The target is a bacterial protein of the PemK family, annotated as a transcriptional regulator. The site of interest spans several strands, the neighbouring loops and part of a helix, and the binder is a nanobody.

Target sequence: MRRGEVWWANLPAPMGKRPVVLLSRDEAYPIRSAITVAEVTTRVRGIPVEVPLGPEDGLPKKCVVNLDTIATIRKELLIERIALLRREKIEQINNSIKFALALP

Starting nanobody: QVQLQESGGGLVQAGGSLRLSCTTSGFTISDAMLSWFRQAPGEEREFVGRIIGTNGSTRYADSVKGRFTISRDNAKNTFYLQMNSLKTEDTAVYYCAADGIDTSERYWGQGTQVTVSS

Structure prediction before any mutation:
């Protein structure tokens, strides 16, 4: 596990099984029982907290990661690794996190 | 209603080949991640490989890499597992599975038995 990987995860109801992007720093995964993630969804609103993803990123169809849906989940809820996002996508995600959390 | 059905299982000698099919209904495979799993008696279900329905990109478990190939036919809503150079360790019930981004769960087939004799 490392930051920028995409995983299937069992999220709490009502969401259920969803893809998530790992956001915790790389050092957290072998040590921490819970990690920070953002949800992937096909519901696109076209707003700055969304970063486009798609088949080129290993997802089955066009979608977004939504940085308004940052959550901390138990590591055991991660089911299966889908992909590692390219550096350019991770940079876009970093910028969307700054927007979502009002960071400079 | 989503349904997945495996076919093509059977008995084969070590070193032989077998092709499994997974026919789907109620679901468009071009929008999905499509996977094969296997389970030997007394063991946990093991990932074998997957294919992305949209672009055909594949990934395999190390234990089958180079011997097994996954393909799909989006027009037939069917995907396949070609198993070559079979070993007795490949003996298992094989399951197909499908995942969509907007589904709340993974859909499973009922399984098909593959037995590799020495």
């Amino acid at each position: 596990m490392r930051r920028g990987e995409v995983w299937w995860a069992n999220l709490p109801a009502p969401m259920g099984k969803r893809p998530v992007v790992l956001l915790s720093r790389d050092e957290a995964y072998p040590i921490r029982s819970a990690i920070t993630v953002a949800e992937v969804t096909t519901r696109v609103r076209g707003i700055p907290v969304e970063v486009p993803l798609g088949p080129e990123d290993g997802l089955p169809k066009k979608c977004v990661v939504n940085l308004d849906t940052i959550a901390t989940i138990r590591k055991e809820l991660l089911i299966e690794r889908i992909a590692l996002l390219r550096r350019e996508k991770i940079e876009q995600i970093n910028n969307s996190i700054k927007f979502a959390l009002a960071l400079p | 209603q989503v349904q997945l059905q495996e076919s093509g299982g059977g008995l084969v000698q070590a070193g032989g080949s077998l092709r499994l099919s997974c026919t789907t209904s109620g679901f468009t495979i071009s929008d999905a991640m499509l996977s094969w799993f296997r389970q030997a008696p007394g063991e946990e279900r093991e990932f074998v490989g997957r294919i992305i329905g949209t672009n055909g990109s594949t990934r395999y478990a190390d234990s089958v890499k180079g011997r097994f190939t996954i393909s799909r036919d989006n027009a037939k809503n069917t995907f396949y597992l070609q198993m070559n150079s079979l070993k007795t360790e490949d003996t298992a019930v094989y399951y197909c599975a499908a995942d969509g981004i907007d589904t709340s769960e993974r859909y499973w087939g009922q399984g098909t038995q593959v037995t590799v004799s020495s």

The target's strands present nonpolar W8, P19 and I82 along with charged K17 and E80. P55 lies in the helix, while T42 and the stretch from G58 to K61 lie in loops. Numbering runs sequentially along each chain, without an antibody scheme. All structures and binding effects here are computed predictions, and none has been measured. Each trial edits the template, the best nanobody so far, and its edits are kept only if computed binding goes up.

Trial 1 makes M33V in CDR1 and I52S in CDR2. M33 rests against target I82, and I52 grazes target G58, L59 and P60. Computed binding goes down, and the variant cannot be placed reliably. Both edits remove nonpolar surface, a plausible cost, though their shares cannot be separated.

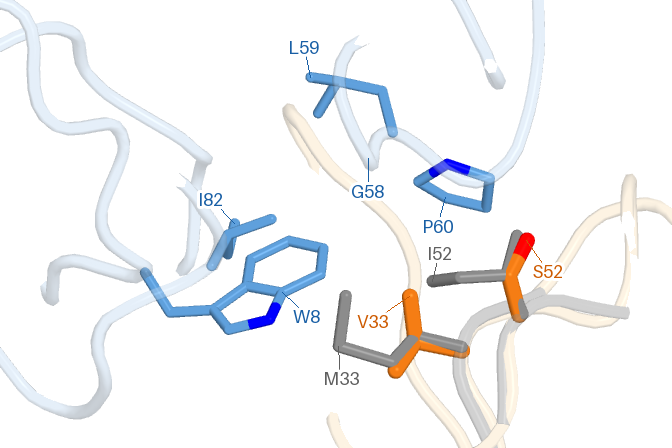
M33V and I52S are overlaid on the template's pose near target P60 and I82, with old side chains gray, new ones orange and target residues blue. Each close-up shows one of several predicted models, with close polar atoms joined by dashes; a bond that most other predictions lack is treated as absent in the text.

Trial 2 tests D99W in CDR3, where the aspartate lies against target W8 and forms a salt bridge with target K17. The edit lowers computed binding. No dependable pose emerges, but with the rest of this loop unchanged, the indole probably fails to repay the lost charge pair.

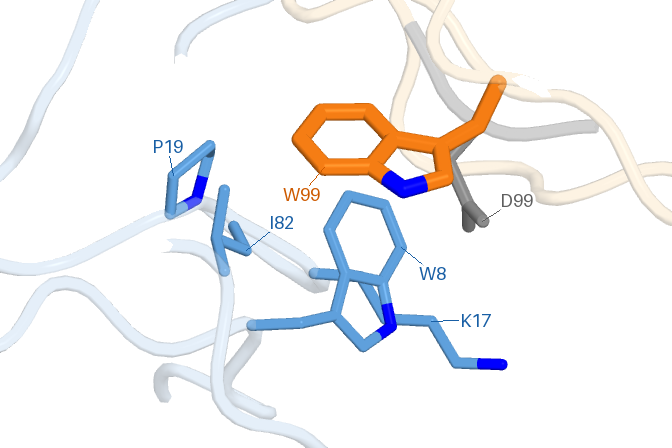
D99W is shown with target W8, K17, P19 and I82.

Trial 3 pairs D99Y with D102Y. D99 meets target W8 and K17, while D102 touches target T42 and hydrogen-bonds to it. Computed binding falls, and the binding geometry is uncertain. Exchanging two small acids for bulky rings may disrupt the polar contacts at either position.

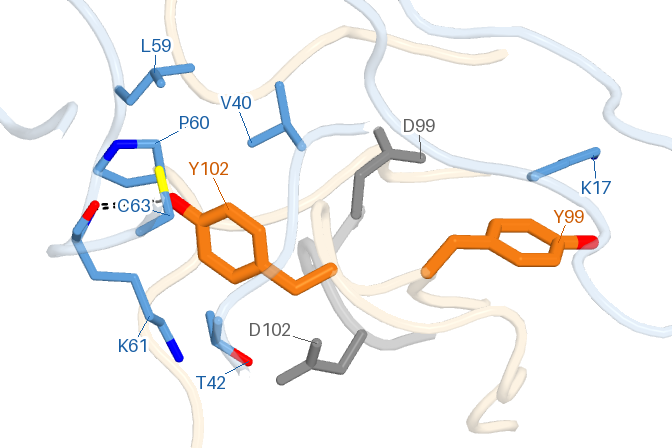
D102Y and D99Y appear with target K17, T42, P60 and K61.

Trial 4 makes T54A in CDR2. The threonine sits against target P55 and hydrogen-bonds to the backbone of target P60. Computed binding goes up, and A54 enters the template. Alanine keeps the P55 contact without the hydrogen bond. That bond was perhaps worth little, since a hydroxyl must give up bonds to water to make one across an interface.

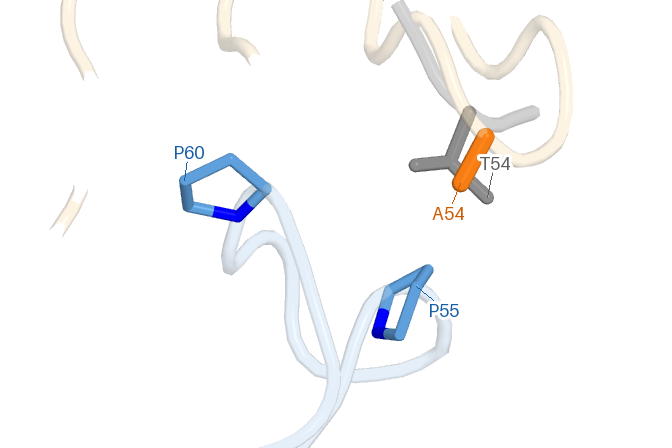
T54A is shown beside target P55 and P60.

Trial 5 introduces A32Y in CDR1, where alanine only brushes target P60. Computed binding rises, so Y32 is kept. The tyrosine also makes only glancing contact, but its neighbour M33 now settles against target P60. The benefit may be indirect, through the way CDR1 is held.

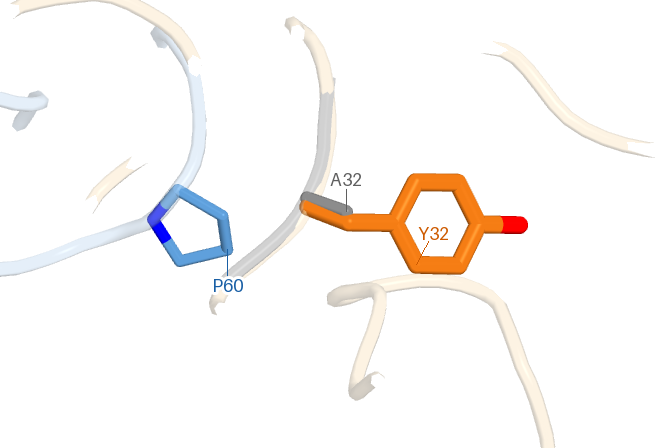
A32Y is shown near target P60.

Trial 6 combines N55M, R59K and S104I. N55 touches target P55 and hydrogen-bonds to its backbone, R59 bonds to the backbone of target R81 despite their like charges, and S104 pairs backbone to backbone with target K17. Computed binding drops sharply, with no trustworthy pose. Methionine cannot reproduce an amide's hydrogen bonding, which is one possible cause among the three edits.

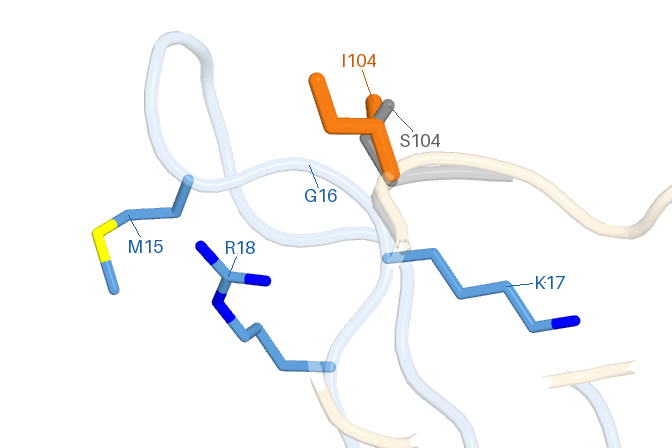
S104I is drawn with target M15, G16, K17 and R18.

Trial 7 makes Y32I and I101F. Y32 skims target P60, whereas I101 in CDR3 nestles among target P19, T41, T42, L59, P60, K61 and C63. Computed binding goes down. I32 remains peripheral and F101 occupies much the same hollow, but binder D102 loses target T42 and binder T103 loses its backbone bond to target R18. The larger ring may displace the loop, at a cost that new salt bridges elsewhere do not offset.

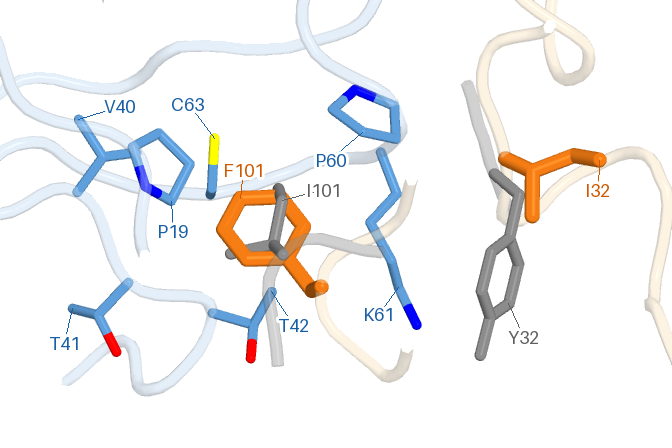
I101F and Y32I are shown with target P19, V40, T42, P60 and C63.

Trial 8 joins N55S to D99W. N55 bonds to the backbone of target P55, and D99 engages target W8 and K17. The result is a large fall in computed binding. S55 hardly reaches P55, while W99 lies against target W8, K17 and I79 without the salt bridge. Binder M33 loses target P60 and T103 loses its bond to target R18, suggesting that the ring fits here only at the expense of other contacts.

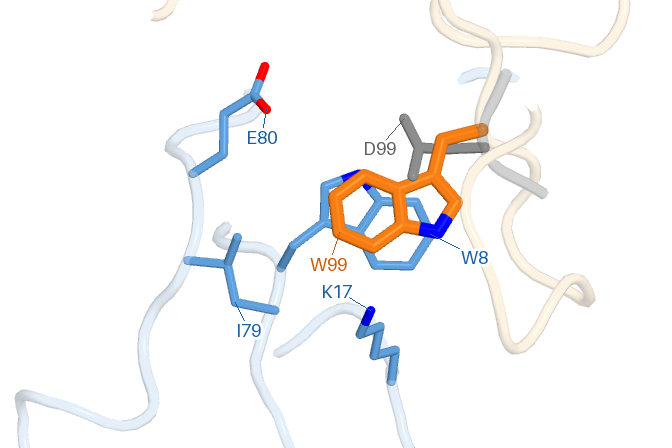
D99W is drawn among target W8, K17, I79 and E80.

Trial 9 tests D99Y alone, again replacing the partner of target W8 and K17. Computed binding goes far down. Tyrosine keeps the W8 contact, but the salt bridge disappears, as does the bond from binder T103 to target R18. This ring seems to gain too little packing to cover those losses.

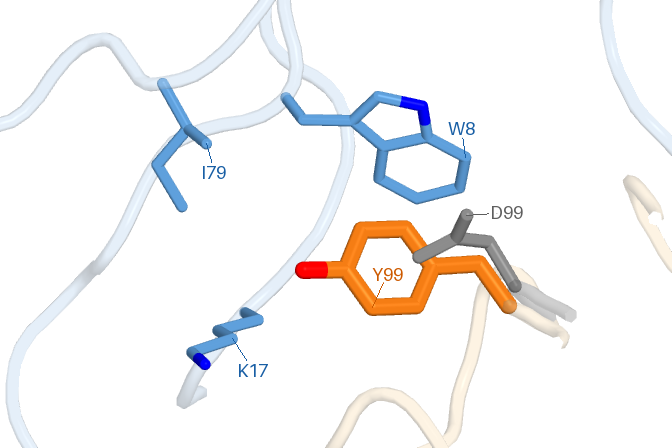
D99Y appears with target W8, K17 and I79.

Trial 10 makes G100I and I101N. G100 lightly touches target W8 and K17, and I101 fills the hollow around target T42, P60 and C63. Computed binding falls steeply, and no pose is reliable. A polar amide probably suits that hollow poorly, and replacing glycine may also restrict the loop's backbone.

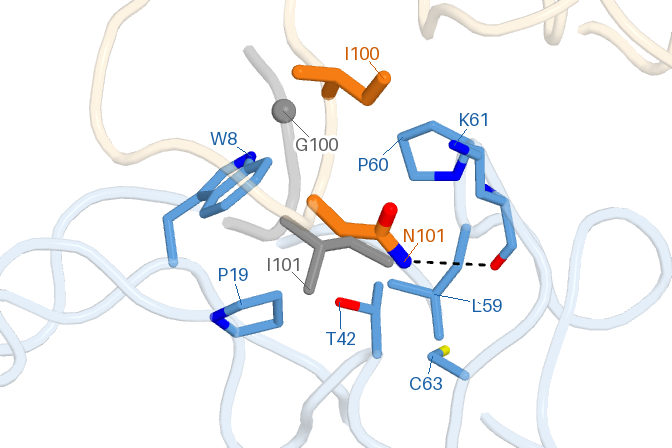
I101N and G100I are shown with target W8, P19, T42, P60 and C63.

Trial 11 brings together D99W, T103E and S104P. D99 contacts target W8 and K17, while the backbones of T103 and S104 bond to target R18 and K17, respectively. Computed binding goes up, and all three edits join the template. W99 now lies among target W8, P19, P60 and I82, a nonpolar patch well matched to an indole. E103 and P104 make little contact, but binder E105 takes over the salt bridge to target K17, and binder R106 reaches target W8. Since D99W alone lowers computed binding on an earlier template, its companions probably let the loop seat the ring while keeping K17 paired.

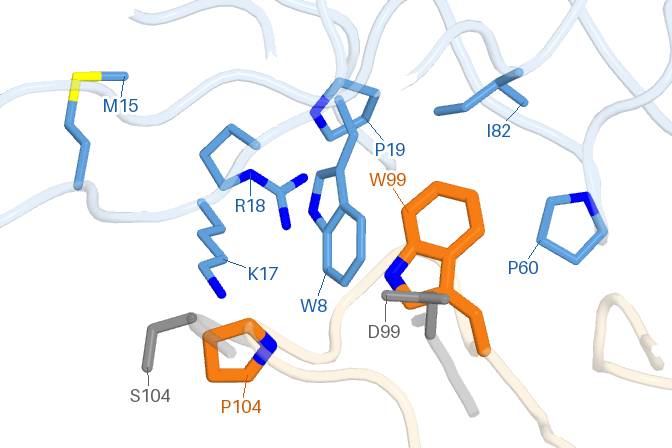
D99W and S104P are drawn with target W8, K17, P19, P60 and I82.

Trial 12 makes W99R, G100K and E105L. W99 covers the nonpolar patch, G100 grazes target P60, and E105 pairs with target K17. Computed binding drops a long way, leaving the pose unresolved. The edits remove an indole and an acid while adding positive charges near the target's lysines, and any of these could contribute.

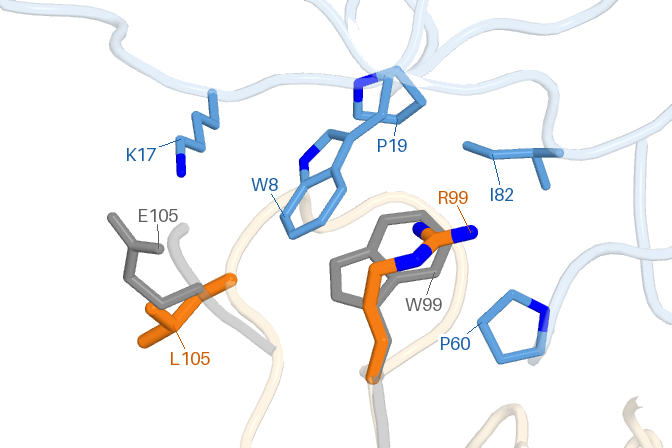
W99R and E105L are overlaid on the template's pose with target W8, K17, P19, P60 and I82.

Trial 13 tries P104W, where proline only skims target W8 and K17. Computed binding is essentially unchanged, and the template keeps P104. The tryptophan brushes target P14 through R18 without settling against them. Binder G100 gains a backbone bond to target K61 while I101 loses some packing, so small effects may cancel.

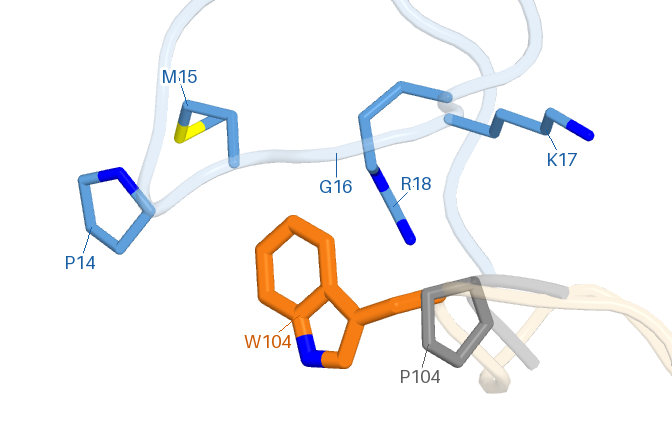
P104W is shown along target P14, M15, G16, K17 and R18.

Trial 14 combines D31S and I52L. In this template, D31 just reaches target P60, and I52 rests on target P55, G58 and L59. Computed binding increases, and both edits are carried forward. S31 lies against target K61, and L52 keeps the same partners as isoleucine. The backbone of binder G100 also bonds to K61, although I101 loses target P19. A better fit around this target loop is plausible, but neither edit can be credited alone.

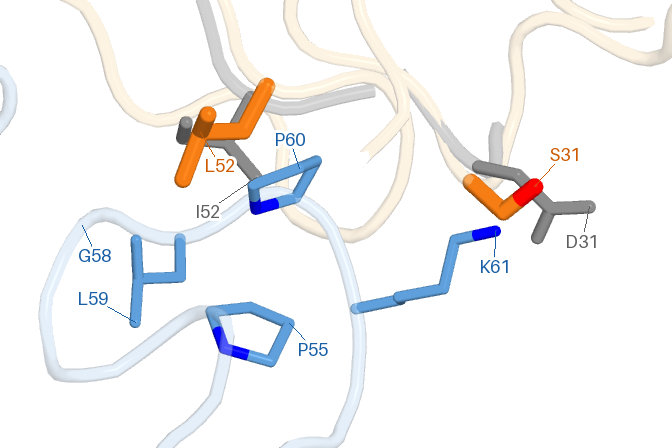
I52L and D31S appear with target P55, G58, L59, P60 and K61.

Trial 15 makes S31D and R106Y. S31 touches target K61, while R106 lies against target W8 and forms a salt bridge with target E80. Together they bring computed binding down. D31 still touches K61, and Y106 keeps W8 but offers E80 only a neutral hydrogen bond. The missing charge pair may matter, as may the loss of the bond from binder G100 to K61.

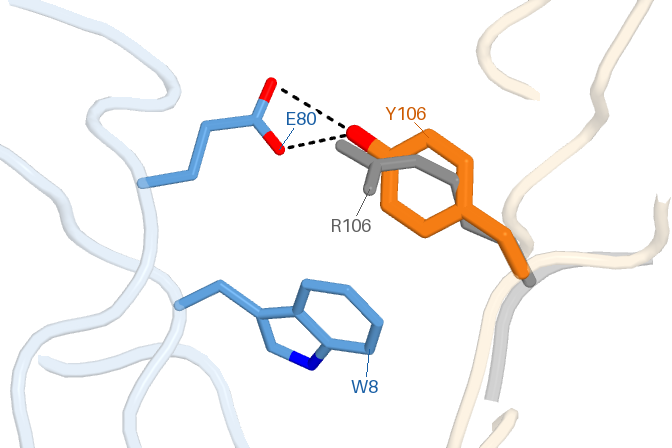
R106Y is shown with target W8 and E80.

Trial 16 introduces G100Y, P104I and E105D. G100 bonds through its backbone to target K61, P104 grazes target W8 and K17, and E105 both lies along K17 and pairs with its charge. Computed binding goes down sharply. Y100 contacts K61 and D105 keeps the salt bridge, but binder D102 loses its own bridge to K61, and I101 loses a backbone bond to target R18. A ring in place of glycine may distort the loop.

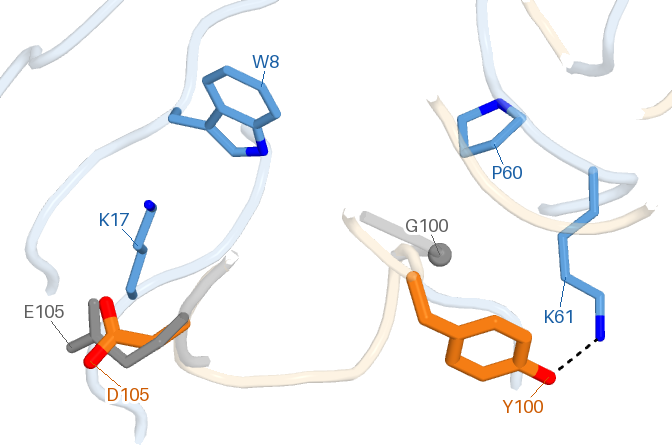
G100Y and E105D are drawn with target W8, K17, P60 and K61.

Trial 17 makes A54F, P104Y and E105D. A54 sits against target P55, P104 is loosely near target W8 and K17, and E105 pairs with K17. There is a large drop in computed binding. Without a credible pose the cause stays open, though crowding at P55 and the shorter reach of aspartate are both candidates.

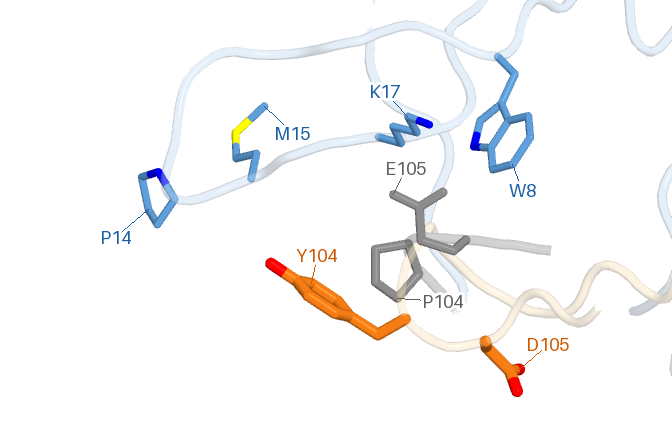
E105D and P104Y are overlaid on the template's pose near target W8, P14, M15 and K17.

The best design is the template from trial 14, which carries D31S, A32Y, I52L, T54A, D99W, T103E and S104P. Its computed binding is far above that of the starting nanobody, and its interface is predicted with confidence.

Final nanobody: QVQLQESGGGLVQAGGSLRLSCTTSGFTISSYMLSWFRQAPGEEREFVGRILGANGSTRYADSVKGRFTISRDNAKNTFYLQMNSLKTEDTAVYYCAAWGIDEPERYWGQGTQVTVSS

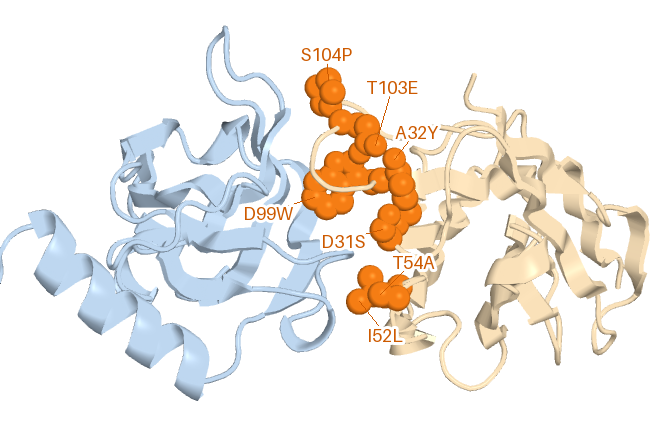
The whole final complex shows the target in pale blue and the binder in pale orange, with side chains that differ from the start as orange spheres.

The predictions favor a binder whose CDR3 carries the interface with two nonpolar side chains: W99 against target W8, P19, P60 and I82, and I101 against target T42, P60 and C63. The tryptophan is favored only in the loop that also has E103 and P104. Flexible G100 links the two anchors, and complementary charges surround them, with binder D102, E105 and R106 meeting target K61, K17 and E80, respectively.

In the other loops, the models prefer small side chains at binder positions 31 and 54, tyrosine at 32, nonpolar M33 and L52, and an amide at 55 to bond with the backbone of target P55. They disfavor an aromatic at 99 that leaves target K17 without an acidic partner. On the less direct evidence of combined edits, they also argue against bulk at 54 or 100, a polar or aromatic residue at 101, and shortening or neutralizing the charged side chains at 105 and 106.